# Fitting an antibody Fv to a Sulfobacillus Coat F domain-containing protein

The helical site on this Sulfobacillus Coat F domain-containing protein mixes acids, arginines and glutamines with exposed hydrophobic side chains. A binder has to cover the nonpolar surface while compensating the polar groups it pulls away from water. All structures and binding effects here come from computation and have yet to be checked by experiment.

Target: MGGPDEFERLVWRYQLALDRFNQADSDHFDQVNQELSQTLDALNQYIIQCKRQLGFPVHSTTHPQVARVS

Starting Fv: VH: EVQLVESGGGLVKPGGSLRLSCAASGFTFSSAYMHWVRQTPEKRLEWVATIDNNGGNTYFPDSVKGRFTISRDNAKNSLYLQMNSLRAEDTAVYYCARADVSSSPEATDALDVWGQGTTVTVSS VL: DIVMTQTPLSLSVTPGQPASISCKSSQRLTNSRGDAYLNWYLQKPGQSPQLLIYYIKFRDSGVPDRFSGSGSGTDFTLKISRVEAEDVGVYYCMQEQHTPYTFGGGTKVEIK

This is the structural model for those sequences.
């Protein structure tokens, strides 16, 4: 378990991918969308892992597909 | 052990062509973005090409766009760089490098594994 | 293209003393939250580059805690709290915020 530094890192990773997604031109949209989805999955996996270690109920989250900005 | 091994470098005349290969092992190749980065004789590092994990998207700086092609064969764990219309300024050590962009907790999105490099010399 | 300017070009350090390397970008890299795709690499003599720091301040696995990164806007710093003989080599910053991705010119660190 990575602790607080790992959570901050995963949040930073998600925020960076979100910025790329929002700024992407049409030539790079597929790449940045895939990156964003991966960062959300990583963050969600960390949250689920933390809940399991603390004994809390685990709920799966739906990963929203962010609408493309053109 | 995570490992990248480049091959295919050599001496070539201006205007010629060369194909570099990079063999990957020790990780799930098909979930990584792959890059080519070159190091000039002056020791400058220059990004040369990127390919996403399934080969659907490729990216190049203007200095090589139209002359270089990047490809991968995920069944063979192999990355390639086709270099055409070579110029003296393309002389460098060429590295392949991995970026883990997966949902893995170890993913850094950065170039966290580099090969040993292969030397390309473009000279009359 | 974003130009990454590193200073100093070279650094000669007494073992056990701190070192500080500056990397300045020609345009803003950080967002309003203060994060950016700004990475640091070390190339030891005769070796390939190796990742040290990513996202400005996060150490790659196995990197000693004497290495730290910081910065915002256009100004970024790599610090080595106590330089050891194994830290000799050329340090490069790299931005992956905007294509084309670009490296700094390098800072050579040696022991005196």
């Amino acid at each position: 378990m990575g602790g607080p530094d790992e959570f901050e890192r995963l949040v930073w990773r998600y925020q960076l991918a979100l910025d790329r997604f929002n700024q992407a031109d049409s030539d790079h949209f597929d790449q940045v969308n895939q990156e964003l989805s991966q960062t959300l999955d990583a963050l969600n996996q960390y949250i689920i892992q933390c809940k399991r270690q603390l004994g809390f109920p685990v709920h799966s989250t739906t990963h929203p597909q962010v609408a493309r900005v053109s | 052990e995570v490992q990248l091994v480049e091959s295919g470098g050599g001496l070539v005349k201006p205007g010629g062509s060369l194909r570099l290969s990079c063999a990957a092992s020790g990780f799930t190749f098909s979930s990584a973005y792959m890059h080519w980065v070159r190091q000039t004789p002056e020791k400058r590092l220059e990004w040369v090409a990127t390919i996403d994990n399934n080969g659907g998207n490729t990216y190049f700086p203007d200095s090589v766009k139209g002359r270089f092609t990047i490809s991968r064969d995920n069944a063979k764990n192999s990355l390639y760089l086709q270099m055409n219309s070579l110029r003296a300024e393309d002389t460098a050590v060429y590295y392949c490098a991995r970026a883990d962009v997966s949902s893995s907790p170890e993913a850094t999105d950065a170039l966290d594994v580099w090969g040993q490099g292969t030397t390309v010399t473009v000279s009359s | 293209d974003i130009v990454m300017t590193q200073t100093p070009l070279s650094l000669s350090v007494t073992p056990g003393q701190p070192a500080s390397i500056s990397c300045k970008s020609s345009q803003r890299l950080t967002n309003s939250r203060g994060d950016a795709y700004l990475n640091w690499y070390l190339q030891k003599p005769g070796q390939s580059p190796q990742l040290l720091i990513y996202y400005i301040k996060f150490r790659d696995s196995g990197v000693p805690d004497r290495f730290s990164g910081s910065g915002s806007g256009t100004d970024f710093t790599l610090k080595i709290s106590r330089v050891e003989a194994e830290d000799v080599g050329v340090y490069y910053c790299m931005q992956e915020q905007h294509t084309p991705y670009t490296f700094g010119g390098g800072t050579k660190v040696e022991i005196k």

Numbering is sequential along each chain.

## Around the target's W12 helix

Against the target, the light-chain D35Q variant is predicted to perform far better than the starting design. In CDR-L1, D35 rests against target W12 and L16 but puts its negative charge near target D19. Glutamine keeps that packing and adds a hydrogen bond to target Q15, so the gain plausibly combines a new bond with less repulsion. This variant becomes the parent, the design that further substitutions build on.

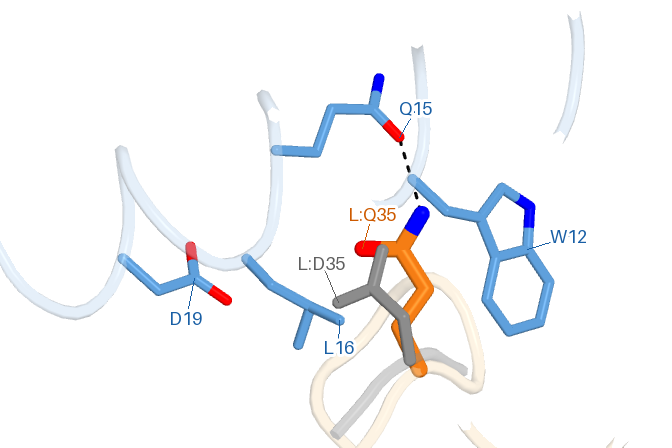
Light-chain D35Q with target W12, Q15, L16 and D19, showing the old side chain in gray, the new in orange and the target's residues in blue. These views use one predicted model apiece and draw its polar contacts as dashes; the text counts only contacts that most of the models share.

Versus the parent, light-chain Y37V with F58M is expected to bind worse. Y37 in CDR-L1 lies against target L16 and R20, whereas the short valine only grazes L16. In CDR-L2, methionine keeps the contacts of F58 with target E8, R9 and W12. The missing tyrosine is the likelier cause, though neither substitution is isolated. Both are dropped.

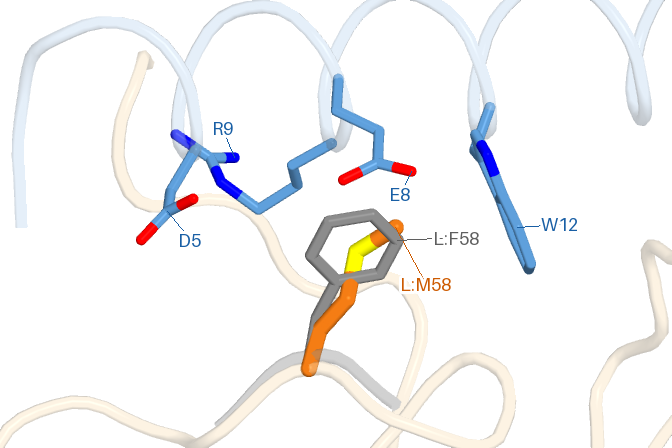
Light-chain F58M with target D5, E8, R9 and W12.

Predicted affinity for heavy-chain E106R is essentially unaltered. This CDR-H3 glutamate has no lasting target contact, and arginine merely brushes target R9, which may be why reversing the charge matters so little. Heavy-chain S103 loses its contact with target A42, and the parent stays.

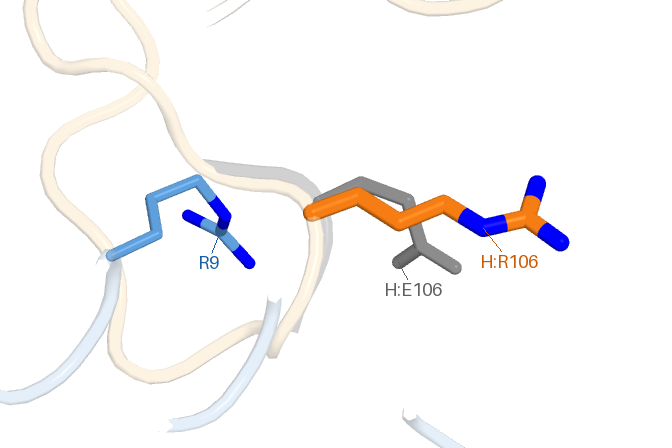
Heavy-chain E106R with target R9.

Computationally, light-chain Y55E compares very unfavorably with the parent. The CDR-L2 tyrosine lies against target R9, R13 and L16. Glutamate forms a salt bridge to R9 and a hydrogen bond to target W12 but leaves R13, while heavy-chain V101 and S103 lose backbone bonds to target R13 and Q38, respectively. The new bonds apparently cannot repay removing a ring and placing a charge beside hydrophobic residues, so Y55 stays.

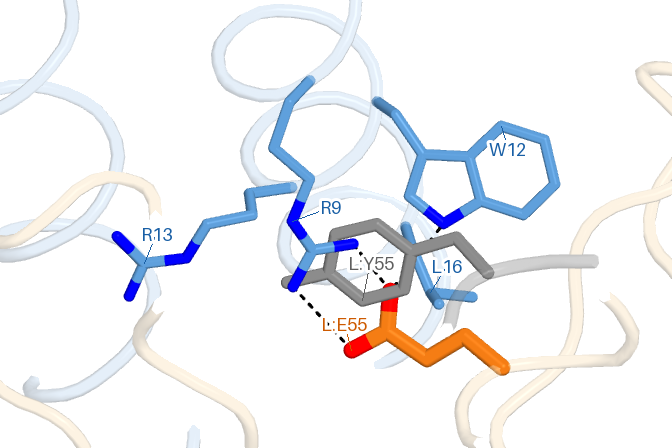
Light-chain Y55E with target R9, W12, R13 and L16.

## CDR-H3 and its supporting loops

Against the target, the variant with heavy-chain Y59N and S103L performs worse than the parent in the model. Y59 in CDR-H2 touches target H28 and hydrogen-bonds to Q31, but the shorter asparagine holds neither. In CDR-H3, leucine still meets target Q38, D41 and A42, yet the backbone bond from S103 to Q38 disappears. Either loss could matter, and neither substitution is kept.

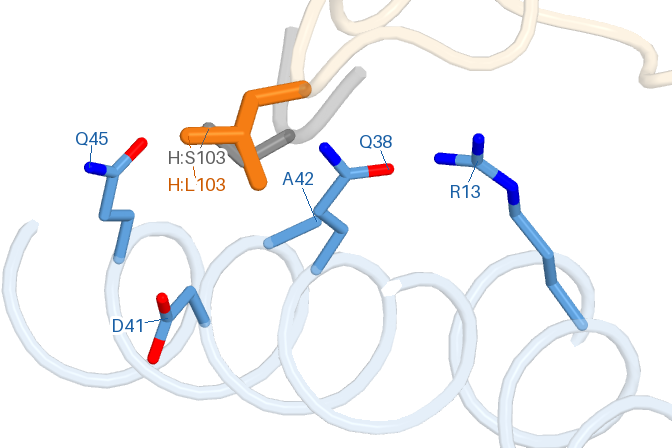
Heavy-chain S103L with target R13, Q38, D41, A42 and Q45.

Versus the parent, heavy-chain S102P with light-chain F58L is predicted to bind far worse. In the parent, the S102 backbone bonds to target R13, and F58 covers target E8, R9 and W12. Proline could distort the loop, and leucine offers less flat surface, but the variant cannot be placed reliably enough to check either idea. It is discarded.

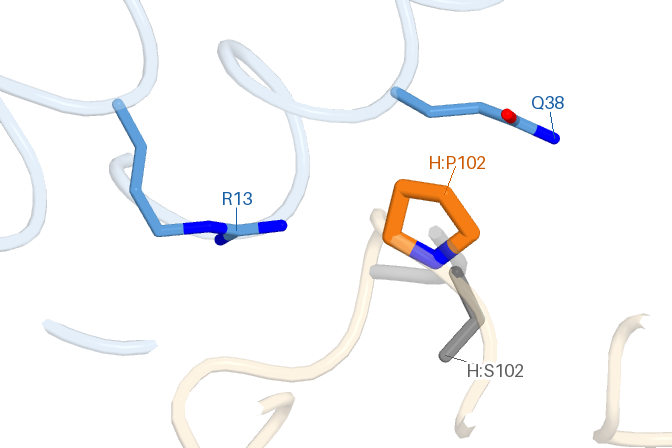
Heavy-chain S102P with target R13 and Q38.

Computed affinity for heavy-chain S102T with light-chain K57T is severely compromised. Threonine adds a branch beside the backbone that holds target R13. It also removes the charge and reach of K57, which pairs with target E8 and leans on W12. No dependable bound structure emerges, so the cause is unresolved and the parent stands.

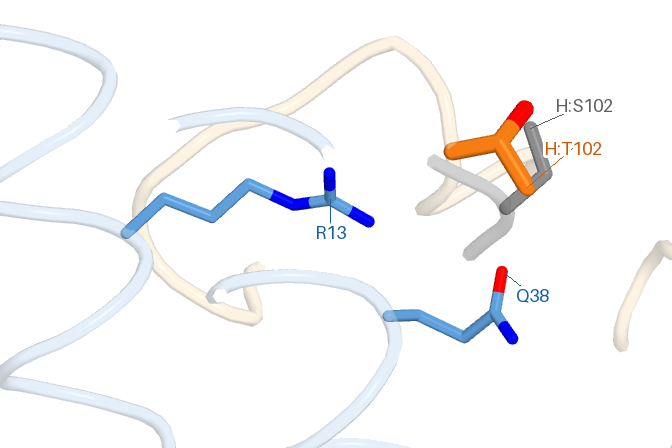
Heavy-chain S102T laid onto the earlier design's pose, with target R13 and Q38.

Computationally, the binder carrying heavy-chain A110T binds comparably to the parent. Neither side chain at this CDR-H3 position engages the target consistently, which probably explains the tolerance, although heavy-chain Y33 stops packing against target Q31. The substitution is not carried forward.

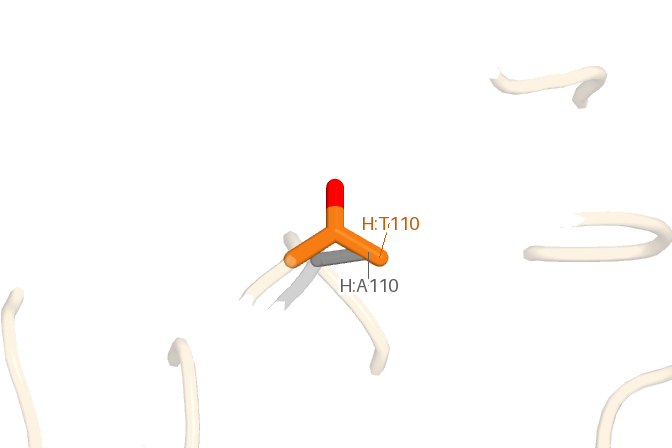
Heavy-chain A110T, with no target residue close enough to draw.

## The polar patches at target Q31 and D19

Against the target, the variant with heavy-chain Y33N and D52N is predicted to perform better than the parent. In CDR-H1, N33 keeps a hydrogen bond to target E35 but gives up the tyrosine's packing and its bond to Q31. In CDR-H2, N52 settles against target Q31, which D52 hardly reaches. Heavy-chain N57 now touches target H28 and bonds to the D27 backbone, and light-chain Y37 bonds to the target L16 backbone.

Less bulk and less negative charge may let these loops sit closer to an acidic stretch, though the separate contributions are unknown. Both substitutions join the parent.

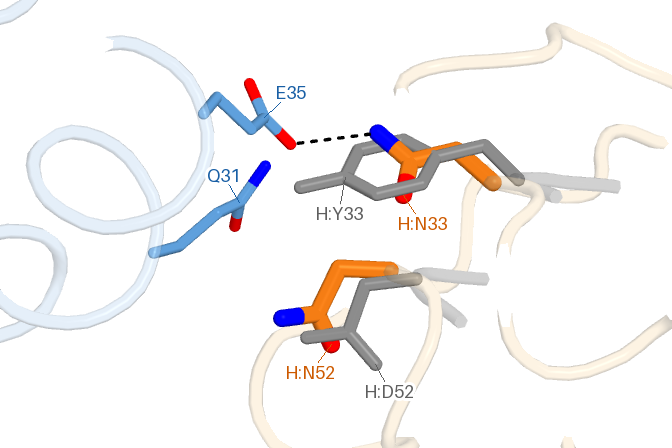
Heavy-chain Y33N and D52N with target Q31 and E35.

Versus this parent, light-chain Q35D is expected to bind far worse. Packing against target W12 and L16 survives, but the bond to Q15 goes and a carboxylate again sits near D19. Light-chain Y37 also loses its bonds to the target backbone. The reversal supports the inference that an acid is costly here, and Q35 stays.

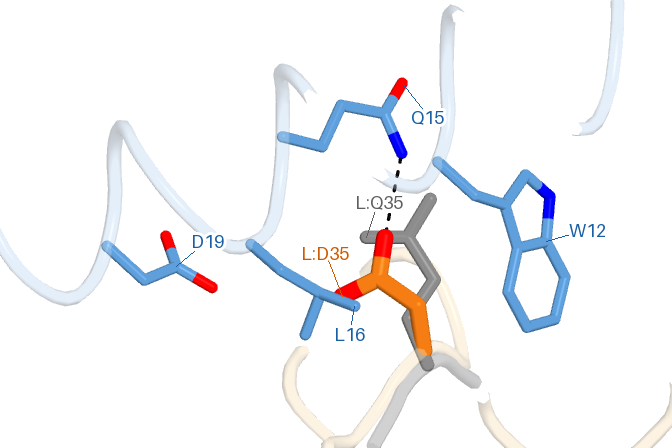
Light-chain Q35D with target W12, Q15, L16 and D19.

Modelled affinity for light-chain R33K with Y54E is compromised. R33 in CDR-L1 forms a salt bridge with target D19 and bonds to the Q15 backbone. Lysine keeps only the packing against Q15, perhaps because it lacks arginine's broad, branched set of hydrogen-bond donors. Framework position 54 trades ring contact with target R9 for a salt bridge, while heavy-chain N57 lets go of target D27 and H28. Either substitution could be responsible, and both are dropped.

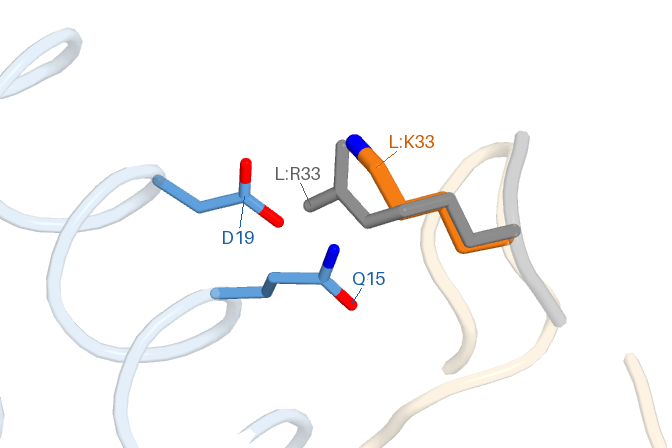
Light-chain R33K with target Q15 and D19.

Computationally, heavy-chain N33Y with light-chain Y101L compares unfavorably with the parent. The restored tyrosine lies against target Q31 and E35, but heavy-chain N52 loses Q31 and N57 loses D27 and H28, as though the ring props CDR-H2 away. Leucine in CDR-L3 gives up only a faint contact with target R20, though it could still contribute. The parent is retained.

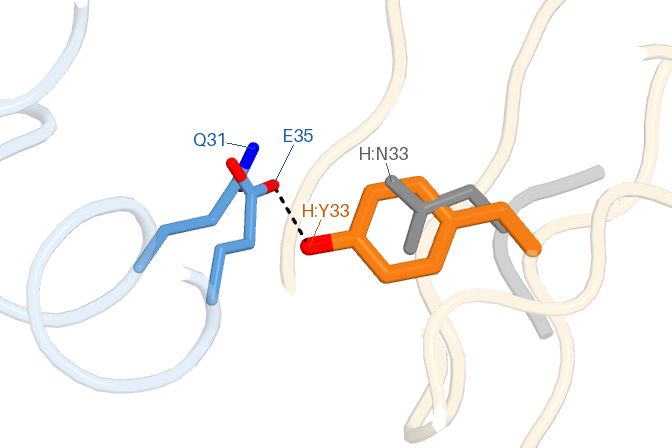
Heavy-chain N33Y with target Q31 and E35.

Against the target, heavy-chain N33Y with light-chain Q35A is predicted to perform worse than the parent. The ring again covers target Q31 and E35, and heavy-chain N57 again releases D27 and H28. Alanine still touches target W12 and L16 but cannot offer glutamine's bond to Q15. Both changes may cost something, and neither is kept.

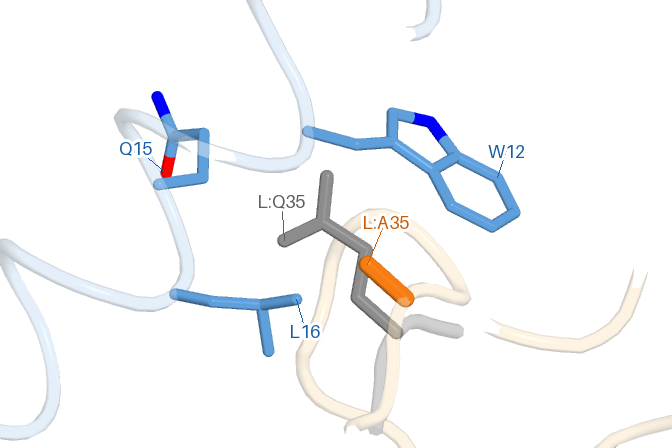
Light-chain Q35A with target W12, Q15 and L16.

## Where CDR-H3 spans the helices

Versus the parent, heavy-chain N53L with S104W is computed to bind far worse. Position 53 in CDR-H2 only skims the target near Q34 in either form. S104 scarcely reaches target R13, whereas tryptophan spreads over A42, Q45, Y46 and Q49. Meanwhile, heavy-chain S102 loses its backbone bond to target R13, and heavy-chain N33 its bond to E35. The added surface may come at the price of shifting the loops, and the variant is set aside.

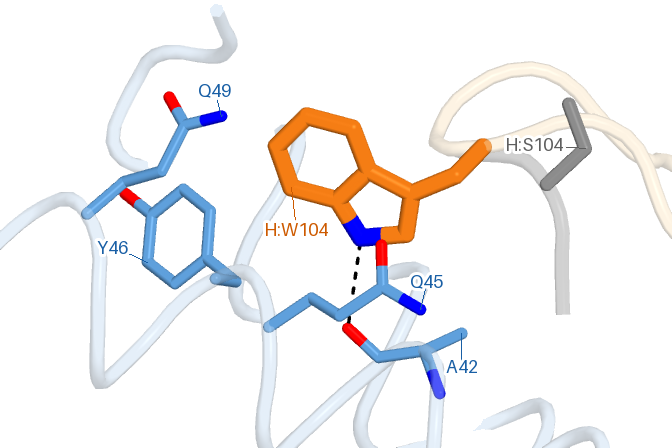
Heavy-chain S104W with target A42, Q45, Y46 and Q49.

Predicted affinity for heavy-chain V101W with light-chain Y37V is sharply reduced. Tryptophan keeps contact with target E35 and reaches R20 and T39, but lacks the backbone bond V101 makes to R13. V37 loses the tyrosine's bonds to the target L16 and A17 backbone and most of its packing, while light-chain E96 releases target R20. Both variants containing Y37V fare poorly, which implicates it without isolating it. The parent stays.

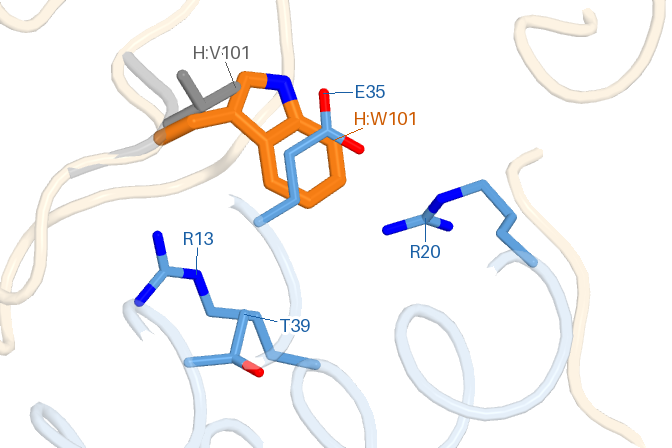
Heavy-chain V101W with target R13, R20, E35 and T39.

## The whole interface

The best design carries light-chain D35Q with heavy-chain Y33N and D52N. Its interface is modelled with confidence, and it is predicted to bind far better than the starting Fv.

Final Fv: VH: EVQLVESGGGLVKPGGSLRLSCAASGFTFSSANMHWVRQTPEKRLEWVATINNNGGNTYFPDSVKGRFTISRDNAKNSLYLQMNSLRAEDTAVYYCARADVSSSPEATDALDVWGQGTTVTVSS VL: DIVMTQTPLSLSVTPGQPASISCKSSQRLTNSRGQAYLNWYLQKPGQSPQLLIYYIKFRDSGVPDRFSGSGSGTDFTLKISRVEAEDVGVYYCMQEQHTPYTFGGGTKVEIK

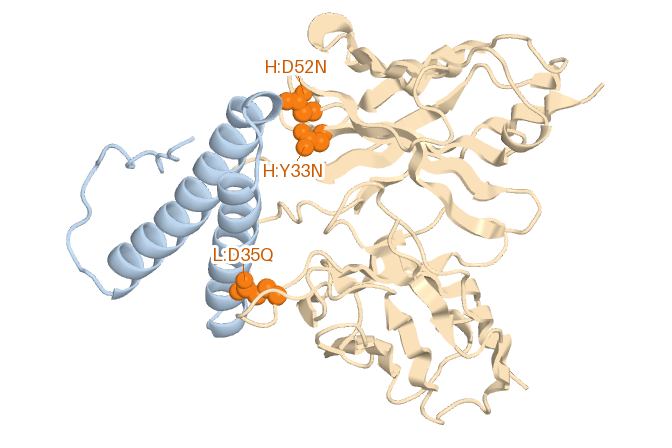
The final complex, with the target in pale blue, the binder in pale orange and side chains that differ from the start as orange spheres.

On the light chain, the predictions most clearly favor a neutral glutamine at 35, beside target Q15 and D19, and a tyrosine at 55, against the W12 helix. An acid at either position is strongly disfavored. Paired substitutions suggest, less firmly, keeping aromatic rings at 37, 54 and 58, along with R33 and K57 opposite target D19 and E8.

On the heavy chain, they favor small neutral amides at 33 and 52 together, with N57 and Y59 meeting the patch around target H28 and Q31. CDR-H3 holds target R9, R13 and Q38 largely through its backbone, helped by a salt bridge from D109 to R13, and appears to prefer its original valine and serines at 101–104. The predictions argue against adding bulk there, and against gaining a salt bridge at the expense of existing packing and backbone hydrogen bonds.